The binder covers a patch of the enamine deaminase RidA made up mainly of one face of a helix, the loop that follows it and the target's N-terminal segment. Small hydrophobic side chains lie there among charged and polar ones. The binder is a nanobody (VHH), and residues are numbered sequentially along each chain, not by an antibody scheme.

Target sequence: MKNVRITVYNHYVRVDQPKSLIFVSGQLARDDDGKMVGVGSMLEQTRQCLRNIEKSLVAAGASLSDVVWTTVYTVDMREFKQIVAAREEFFKDNLPTSTMVEVNHLSEPGLLVEIQAVAAI

Starting nanobody: QLQLVESGGGLVQAGGSLRLSCTASGSIFYAGWFRQGPGKEREFVAYIGYAGGRTYYADSVKGRFTISRDNAKNTLYLQMNSLKSEDTAVYYCAALDFYTNDDYVWGKGTRVTVSS

Predicted complex (target, then binder):
């Protein structure tokens, strides 16, 4: 493939004098009842993390377009394409900065990914 | 291994339009279109991310060609408008398999001939 790359994050995001910063705790693949969603599926678990982030942002008066920074923790970096695919579904025009790292474990066996976010309004 | 089949090529008059399709045998991640004109090297045309919101185009086709995808159908499209004689080429799709770490897979190509 030639030098064409698709970027799913920005190298930087500059925020001048925000009114508020919103810190969203790391979200896991759990539904509203606390039940694990998407067992065995990195794609579905990442989707659920992002849905949970969106819910928290809406409750705080913001949206995914306000997110400036994400950190992604995964137990299996070999499945990074599934994580990136879900991020592309949720982050469309305003891409946050991002770090993705592999960790040995998340808080419960079966959880594959955790995503922390910061938004600015 | 992922297999790609292009369709939709043919003969079209300059100024006309044509829509190419590329159907994959399985789920695809990133994907794009390339072309090889007579006596030329294969060149980049367009590229698209998984969700369809991130697209890239060669300068020679910007504003005339539109890449899109339908993930439910494992299909990639290239809408070619305002065609010019220099668009005459064999058009190839290329894609990454969604689930494996294999390199890009290429289709066999579909011929587009733009007549004056």
């Amino acid at each position: 493939m030639k030098n064409v790359r698709i970027t799913v994050y920005n190298h930087y995001v500059r925020v001048d004098q925000p009114k508020s910063l919103i810190f969203v705790s790391g979200q896991l693949a759990r539904d509203d009842d606390g039940k694990m969603v998407g067992v065995g599926s990195m794609l579905e678990q990442t989707r659920q993390c992002l849905r949970n982030i969106e819910k928290s942002l809406v409750a705080a008066g913001a949206s995914l377009s306000d997110v400036v920074w994400t950190t992604v923790y995964t137990v299996d970096m070999r499945e990074f394409k599934q994580i990136v695919a879900a991020r592309e579904e949720f982050f469309k025009d305003n891409l946050p900065t991002s770090t993705m790292v592999e960790v040995n474990h998340l808080s419960e066996p079966g959880l594959l990914v955790e995503i922390q976010a910061v938004a600015a309004i | 291994q992922l297999q790609l089949v292009e369709s939709g090529g043919g003969l079209v008059q300059a100024g006309g339009s044509l829509r190419l399709s590329c159907t994959a045998s399985g789920s695809i991640f990133y994907a794009g279109w390339f072309r090889q004109g007579p006596g030329k090297e294969r060149e980049f045309v367009a590229y698209i991310g998984y969700a369809g919101g991130r697209t890239y185009y060669a300068d020679s086709v910007k504003g005339r060609f539109t890449i899109s995808r339908d993930n439910a159908k494992n299909t990639l499209y290239l809408q070619m408008n305002s065609l010019k004689s220099e668009d005459t080429a064999v058009y190839y799709c290329a894609a990454l398999d969604f689930y494996t770490n294999d390199d890009y897979v290429w289709g066999k190509g579909t011929r587009v001939t733009v007549s004056s």

Every structure and every change in binding described here is computed, and none has been measured. Each trial mutates the reference, meaning the best design so far, and is compared with it. All mutations are in the binder.

What does F29Y do, adding a hydroxyl to a first-loop ring that rests on the target helix at K81, V84 and A85? Predicted binding is reduced, and the starting design remains the reference. The variant cannot be placed reliably, so its contacts are unknown, but a polar tip may be unwelcome on this largely nonpolar spot.

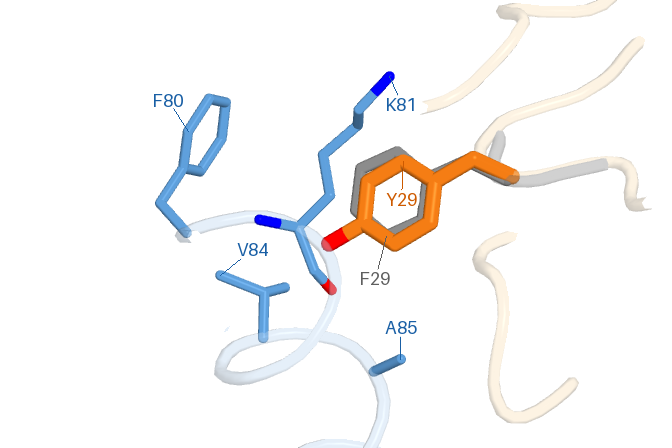
F29Y laid onto the earlier design's pose near target F80, K81, V84 and A85, with the old side chain gray, the new one orange and target residues blue. The close-ups each come from a single predicted structure, whose polar contacts are dashed; only those that persist from model to model count as bonds in the text.

Does charge matter at binder D97, which has a backbone hydrogen bond with target K81? With the neutral replacement D97N, predicted binding is essentially unchanged, and the reference keeps its aspartate. Asparagine makes the same bond, which suggests that the charge contributes little.

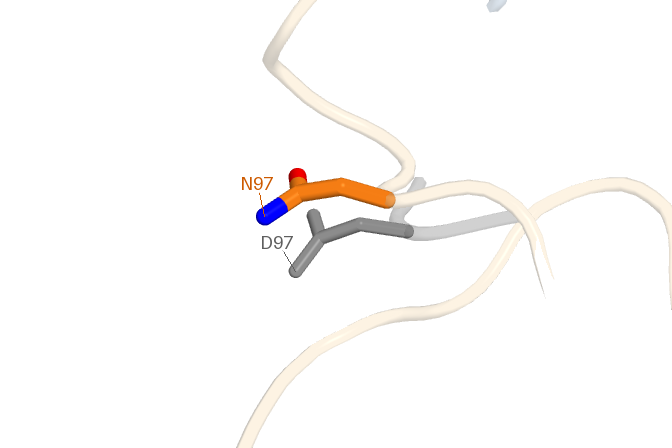
Close-up of D97N, with no target residue near enough to be drawn.

How do Y30R and R54S fare together? Binder Y30 touches target I6 and E88 and hydrogen-bonds to the latter, while R54 lies against target I6 and L95 and bonds to the backbone of K92. The modelled interaction gets weaker, and neither mutation is kept. No dependable pose emerges, and this trial cannot divide the loss between them.

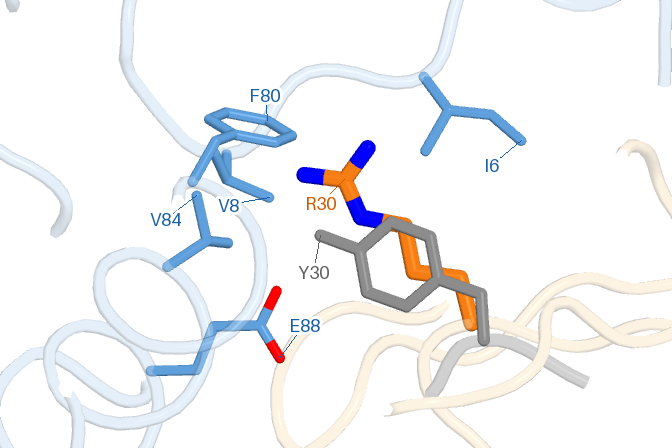
Y30R beside target I6, V8, F80, V84 and E88.

What follows from F98D in the third loop, where phenylalanine contacts target L43, Q82 and A85 and has a backbone hydrogen bond with Q82? The predicted effect is negative, and the reference stands. The variant's position is uncertain, but a short, charged side chain is probably a poor cover for leucine and alanine.

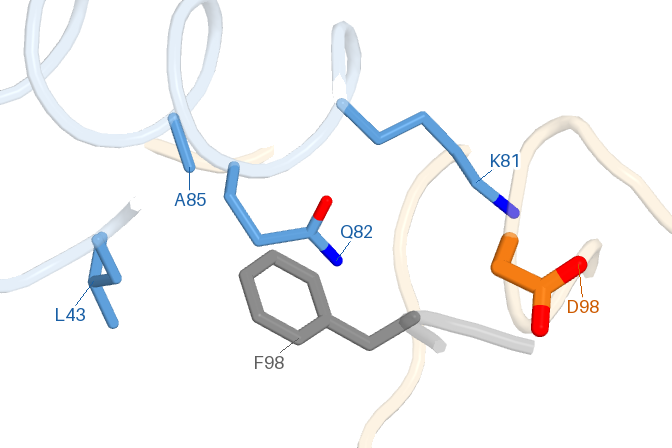
F98D laid onto the earlier design's pose near target L43, K81, Q82 and A85.

What if Y30G removes the side chain that meets target I6 and E88? Computed binding goes down, so tyrosine stays. The bound arrangement is uncertain, though glycine plausibly leaves a gap or makes the loop too flexible.

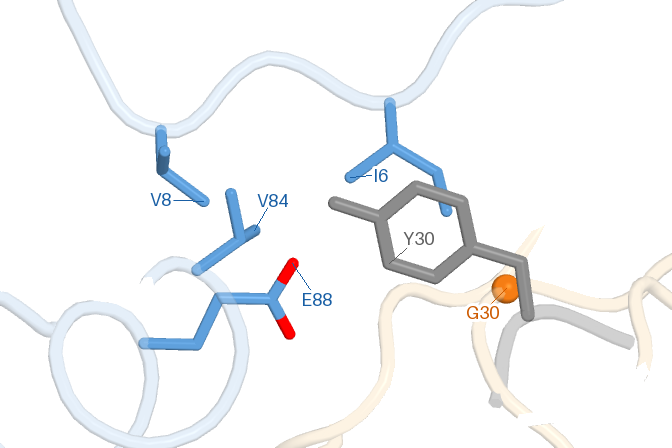
Y30G near target I6, V8, V84 and E88.

How does G53F affect the second loop, where glycine has no lasting contact with the target? Predicted binding is improved, and this variant becomes the reference. The new ring lies against target K92, probably using the hydrocarbon stretch of the lysine as a packing surface.

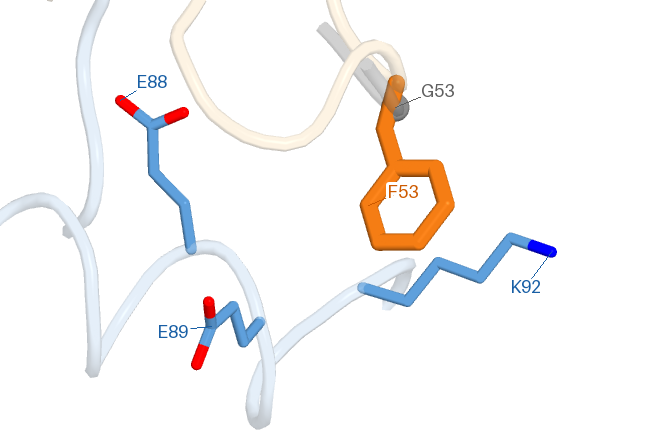
G53F beside target E88, E89 and K92.

What does F53Y do to that ring on target K92? Computed binding stays about level, and phenylalanine is retained. Tyrosine reaches target E88 and E89 as well as K92, so a wider set of contacts need not mean a better design.

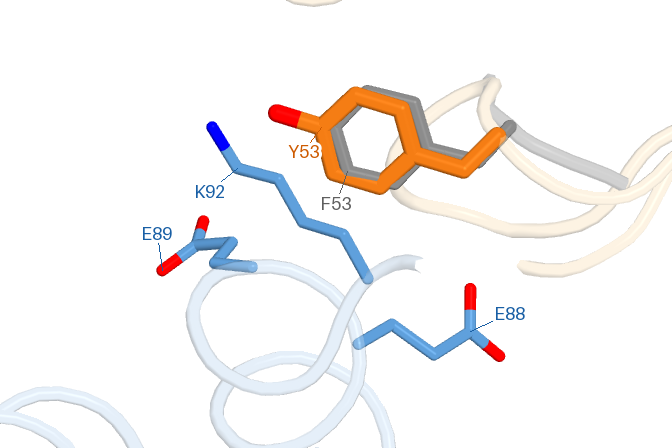
F53Y with target E88, E89 and K92.

What happens with L96E, at a third-loop leucine that makes no steady contact? The modelled interaction gets stronger, and the mutation joins the reference. Glutamate forms a salt bridge with target K81. The likely gain is a complementary charge for a lysine already held by packing and backbone hydrogen bonds.

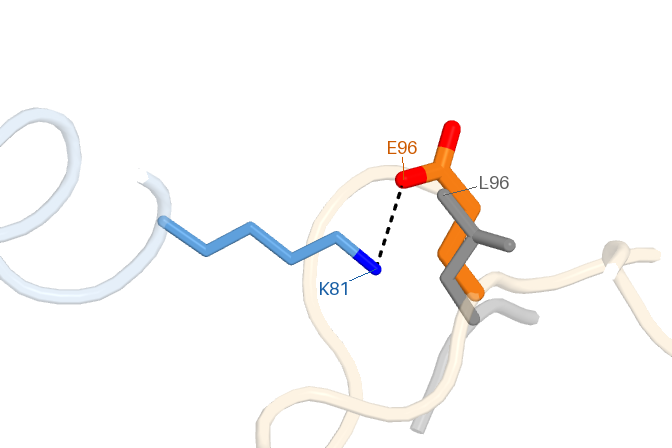
L96E next to target K81.

How does F29Q fare, putting an amide in place of the ring that now touches target K81 and V84? The variant is predicted to bind much more weakly and is dropped. Its placement is unreliable, but as with tyrosine, polarity seems ill suited to this part of the helix, and here the ring is lost too.

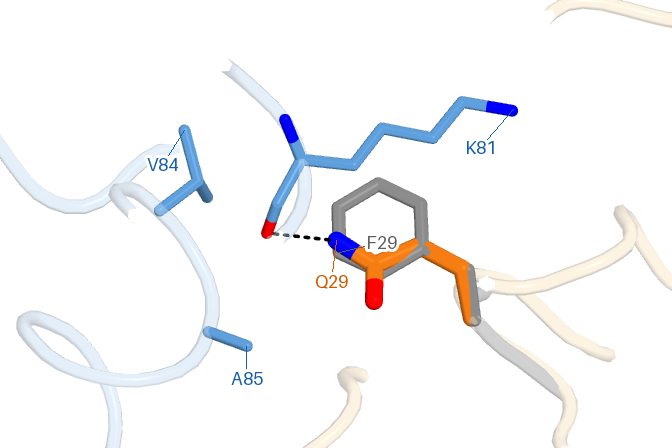
F29Q near target K81, V84 and A85.

What comes of F98M, which swaps the ring on target L43, Q82 and A85 for a flexible chain? Computed binding goes up, and methionine is carried forward. It keeps those contacts and the backbone bond with Q82, while binder Y50 gains contact with target E89 and binder Y99 with target Q82. A more pliable hydrophobic residue may let its neighbours settle closer.

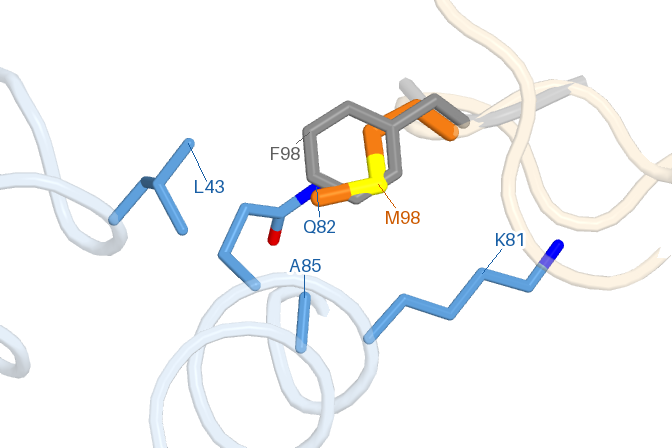
F98M among target L43, K81, Q82 and A85.

What does F53Y do in this newer reference, where phenylalanine still rests on target K92? Predicted binding is again about the same, so F53 remains. Tyrosine keeps the K92 contact. Binder Y47 now touches target R5 and bonds to its backbone, while binder R54 loses its bond to the K92 backbone, and these shifts may offset each other.

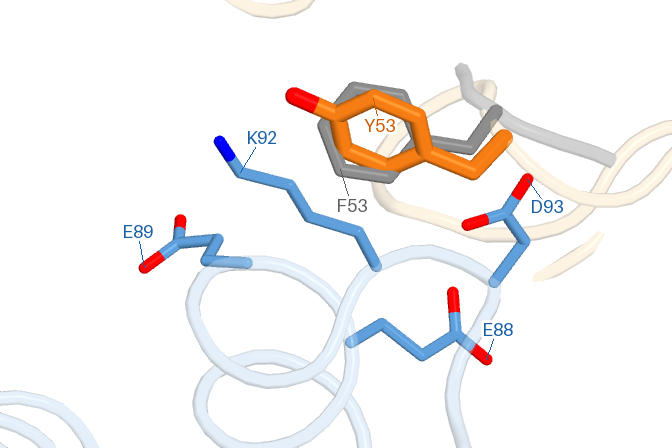
F53Y beside target E88, E89, K92 and D93.

What is the effect of F29D, at the ring lying on target K81, V84 and A85? Predicted binding is sharply reduced, and the mutation is rejected. No trustworthy pose is available. Despite the nearby lysine, losing the ring and stripping water from a carboxylate probably cost more than any charge attraction returns.

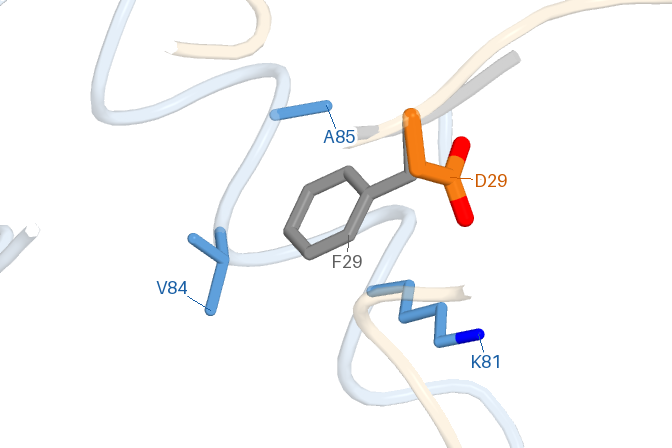
F29D laid onto the earlier design's pose near target K81, V84 and A85.

How do A51T and T100G behave as a pair? Binder A51 touches target E88 and E89 and has a backbone hydrogen bond with E88, and binder T100 has one with target K81. The predicted effect is roughly neutral, and neither is adopted. All those contacts survive, and binder N101 adds a backbone bond with K81. Both positions may work chiefly through the main chain.

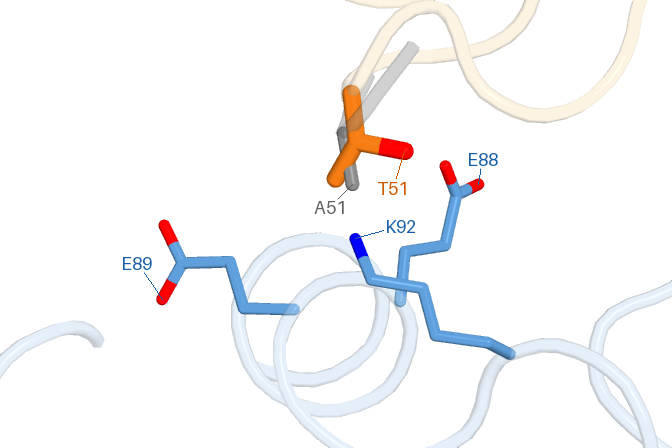
A51T near target E88, E89 and K92.

What does Y30R do alone, replacing the tyrosine that touches target I6 and hydrogen-bonds to E88? Computed binding hardly moves, and the reference is kept. Arginine rests on I6, bonds to its backbone and forms a salt bridge with E88. Binder R54 gains a bond to the target F91 backbone, but binder A51 loses its bond with E88. This hints that R54S drove the earlier paired loss, although the reference has changed since.

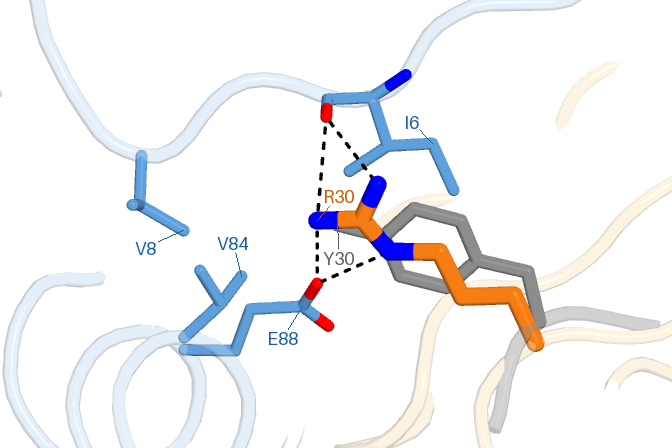
Y30R with target I6, V8, V84 and E88.

What happens when M98L is combined with Y104P? Binder M98 contacts target L43, Q82 and A85, with a backbone bond to Q82, while binder Y104 has no stable contact at this stage. The variant is predicted to bind more tightly and becomes the reference. Leucine lies against target K81 and Q82 without that bond, proline touches target M1, and binder N101 bonds to the backbone of target R78. The third loop may be seated more favorably, but neither mutation can be credited alone.

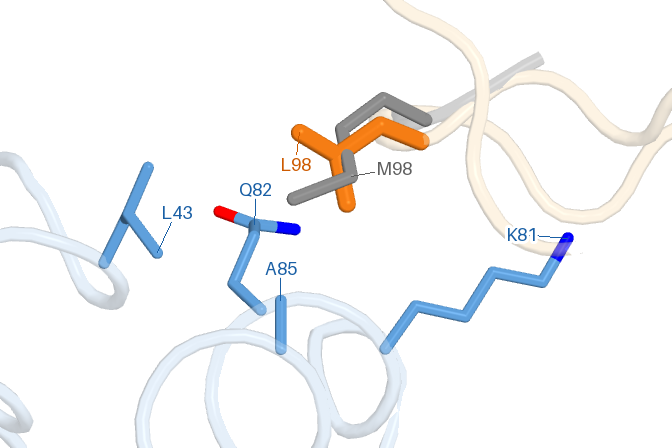
M98L among target L43, K81, Q82 and A85.

How do Y47W and A51K fare together? Binder Y47, in the framework, covers target V4 and I6, and binder A51 sits against target E88 and E89, with its backbone bond to E88. The modelled interaction gets weaker, so both are discarded. The new residues keep the same partners, and binder N101 gains packing on target R78, so the contacts do not explain the loss.

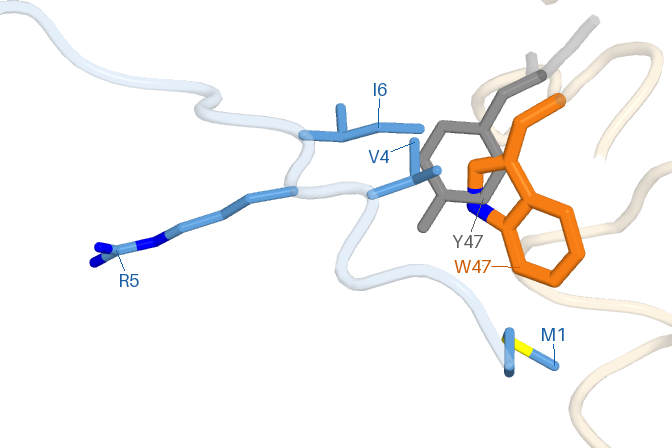
Y47W beside target M1, V4, R5 and I6.

What does Y30D do, placing an acid where tyrosine meets target I6 and E88? Predicted binding is about unchanged, and Y30 is retained. Aspartate sits near the like charge of E88, and binder R54 leaves target L95. However, binder G52 and F53 gain backbone bonds with E88, which F53 also touches, so adjustment of the second loop may compensate.

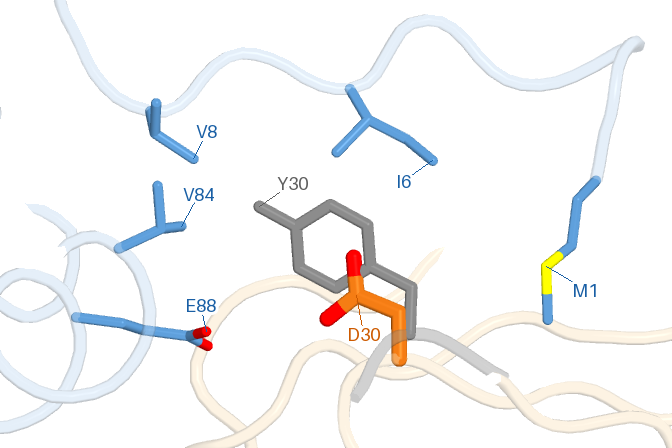
Y30D near target M1, I6, V8, V84 and E88.

What follows from P104V, at the proline touching target M1? Computed binding holds roughly steady, and proline stays. Valine has no lasting target contact, and binder R54 loses a bond it has been making to the target T7 backbone. Neither interaction appears essential.

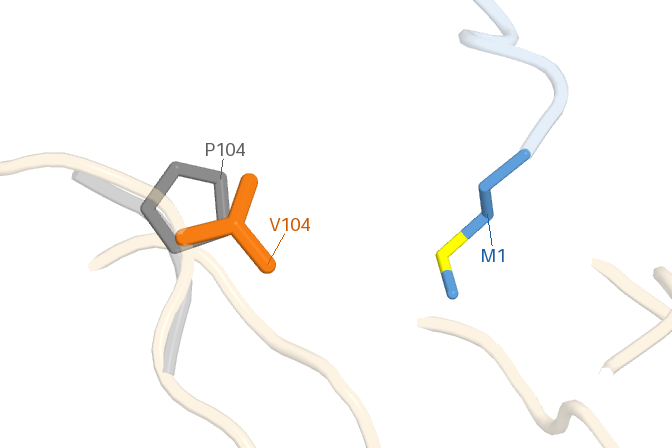
P104V with target M1.

How does F53N fare, exchanging the ring on target K92 for a small amide? The modelled interaction is about as strong as before, and the reference stands. Asparagine hydrogen-bonds to the K92 backbone, while binder A51 loses contact with target E89 and binder R54 loses its bond to target T7. A polar link to K92 can apparently substitute for packing.

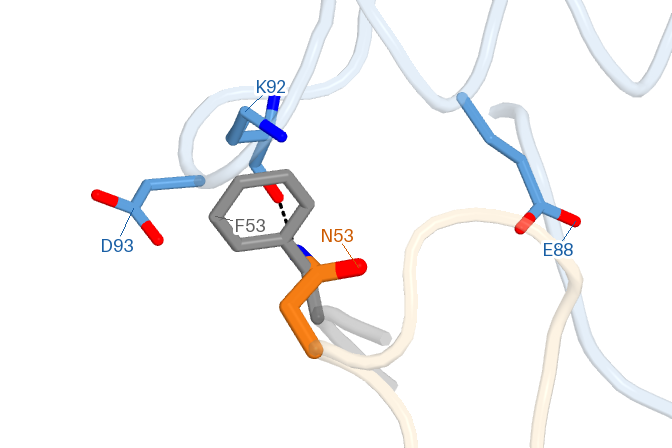
F53N beside target E88, K92 and D93.

The best design overall carries G53F, L96E, F98L (by way of methionine) and Y104P. It is predicted to bind far more tightly than the start, and its modelled interface is moderately confident.

Final nanobody: QLQLVESGGGLVQAGGSLRLSCTASGSIFYAGWFRQGPGKEREFVAYIGYAGFRTYYADSVKGRFTISRDNAKNTLYLQMNSLKSEDTAVYYCAAEDLYTNDDPVWGKGTRVTVSS

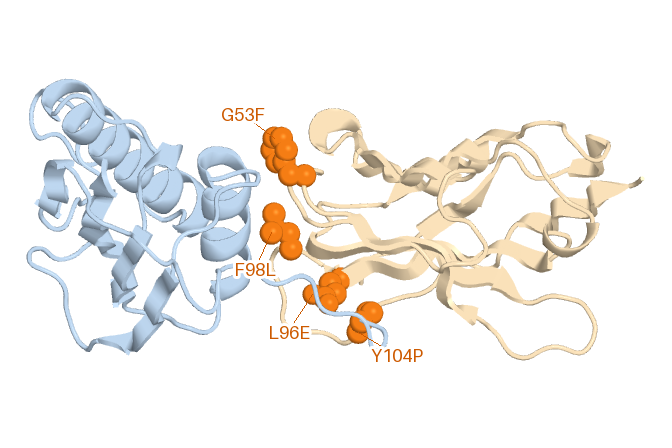
The whole final complex, with the target pale blue, the binder pale orange and side chains that differ from the start as orange spheres.

The predictions favor a binder anchored on the target helix, with phenylalanine at binder position 29 over target K81, V84 and A85, and glutamate at 96 pairing with K81. Position 98 suits a nonaromatic hydrophobic residue: methionine or, tested only alongside Y104P, leucine. Position 53 benefits from a side chain that engages target K92, whether a ring or an amide. Binder F44, Y47 and Y56 cover the target's N-terminal segment, while positions 50, 51, 97 and 100 make backbone bonds with the helix. Position 30 accepts tyrosine and, in later references, arginine or aspartate.

The predictions argue most strongly against polar or charged replacements at 29. They also disfavor aspartate at 98, glycine at 30, and the pairs Y30R with R54S and Y47W with A51K.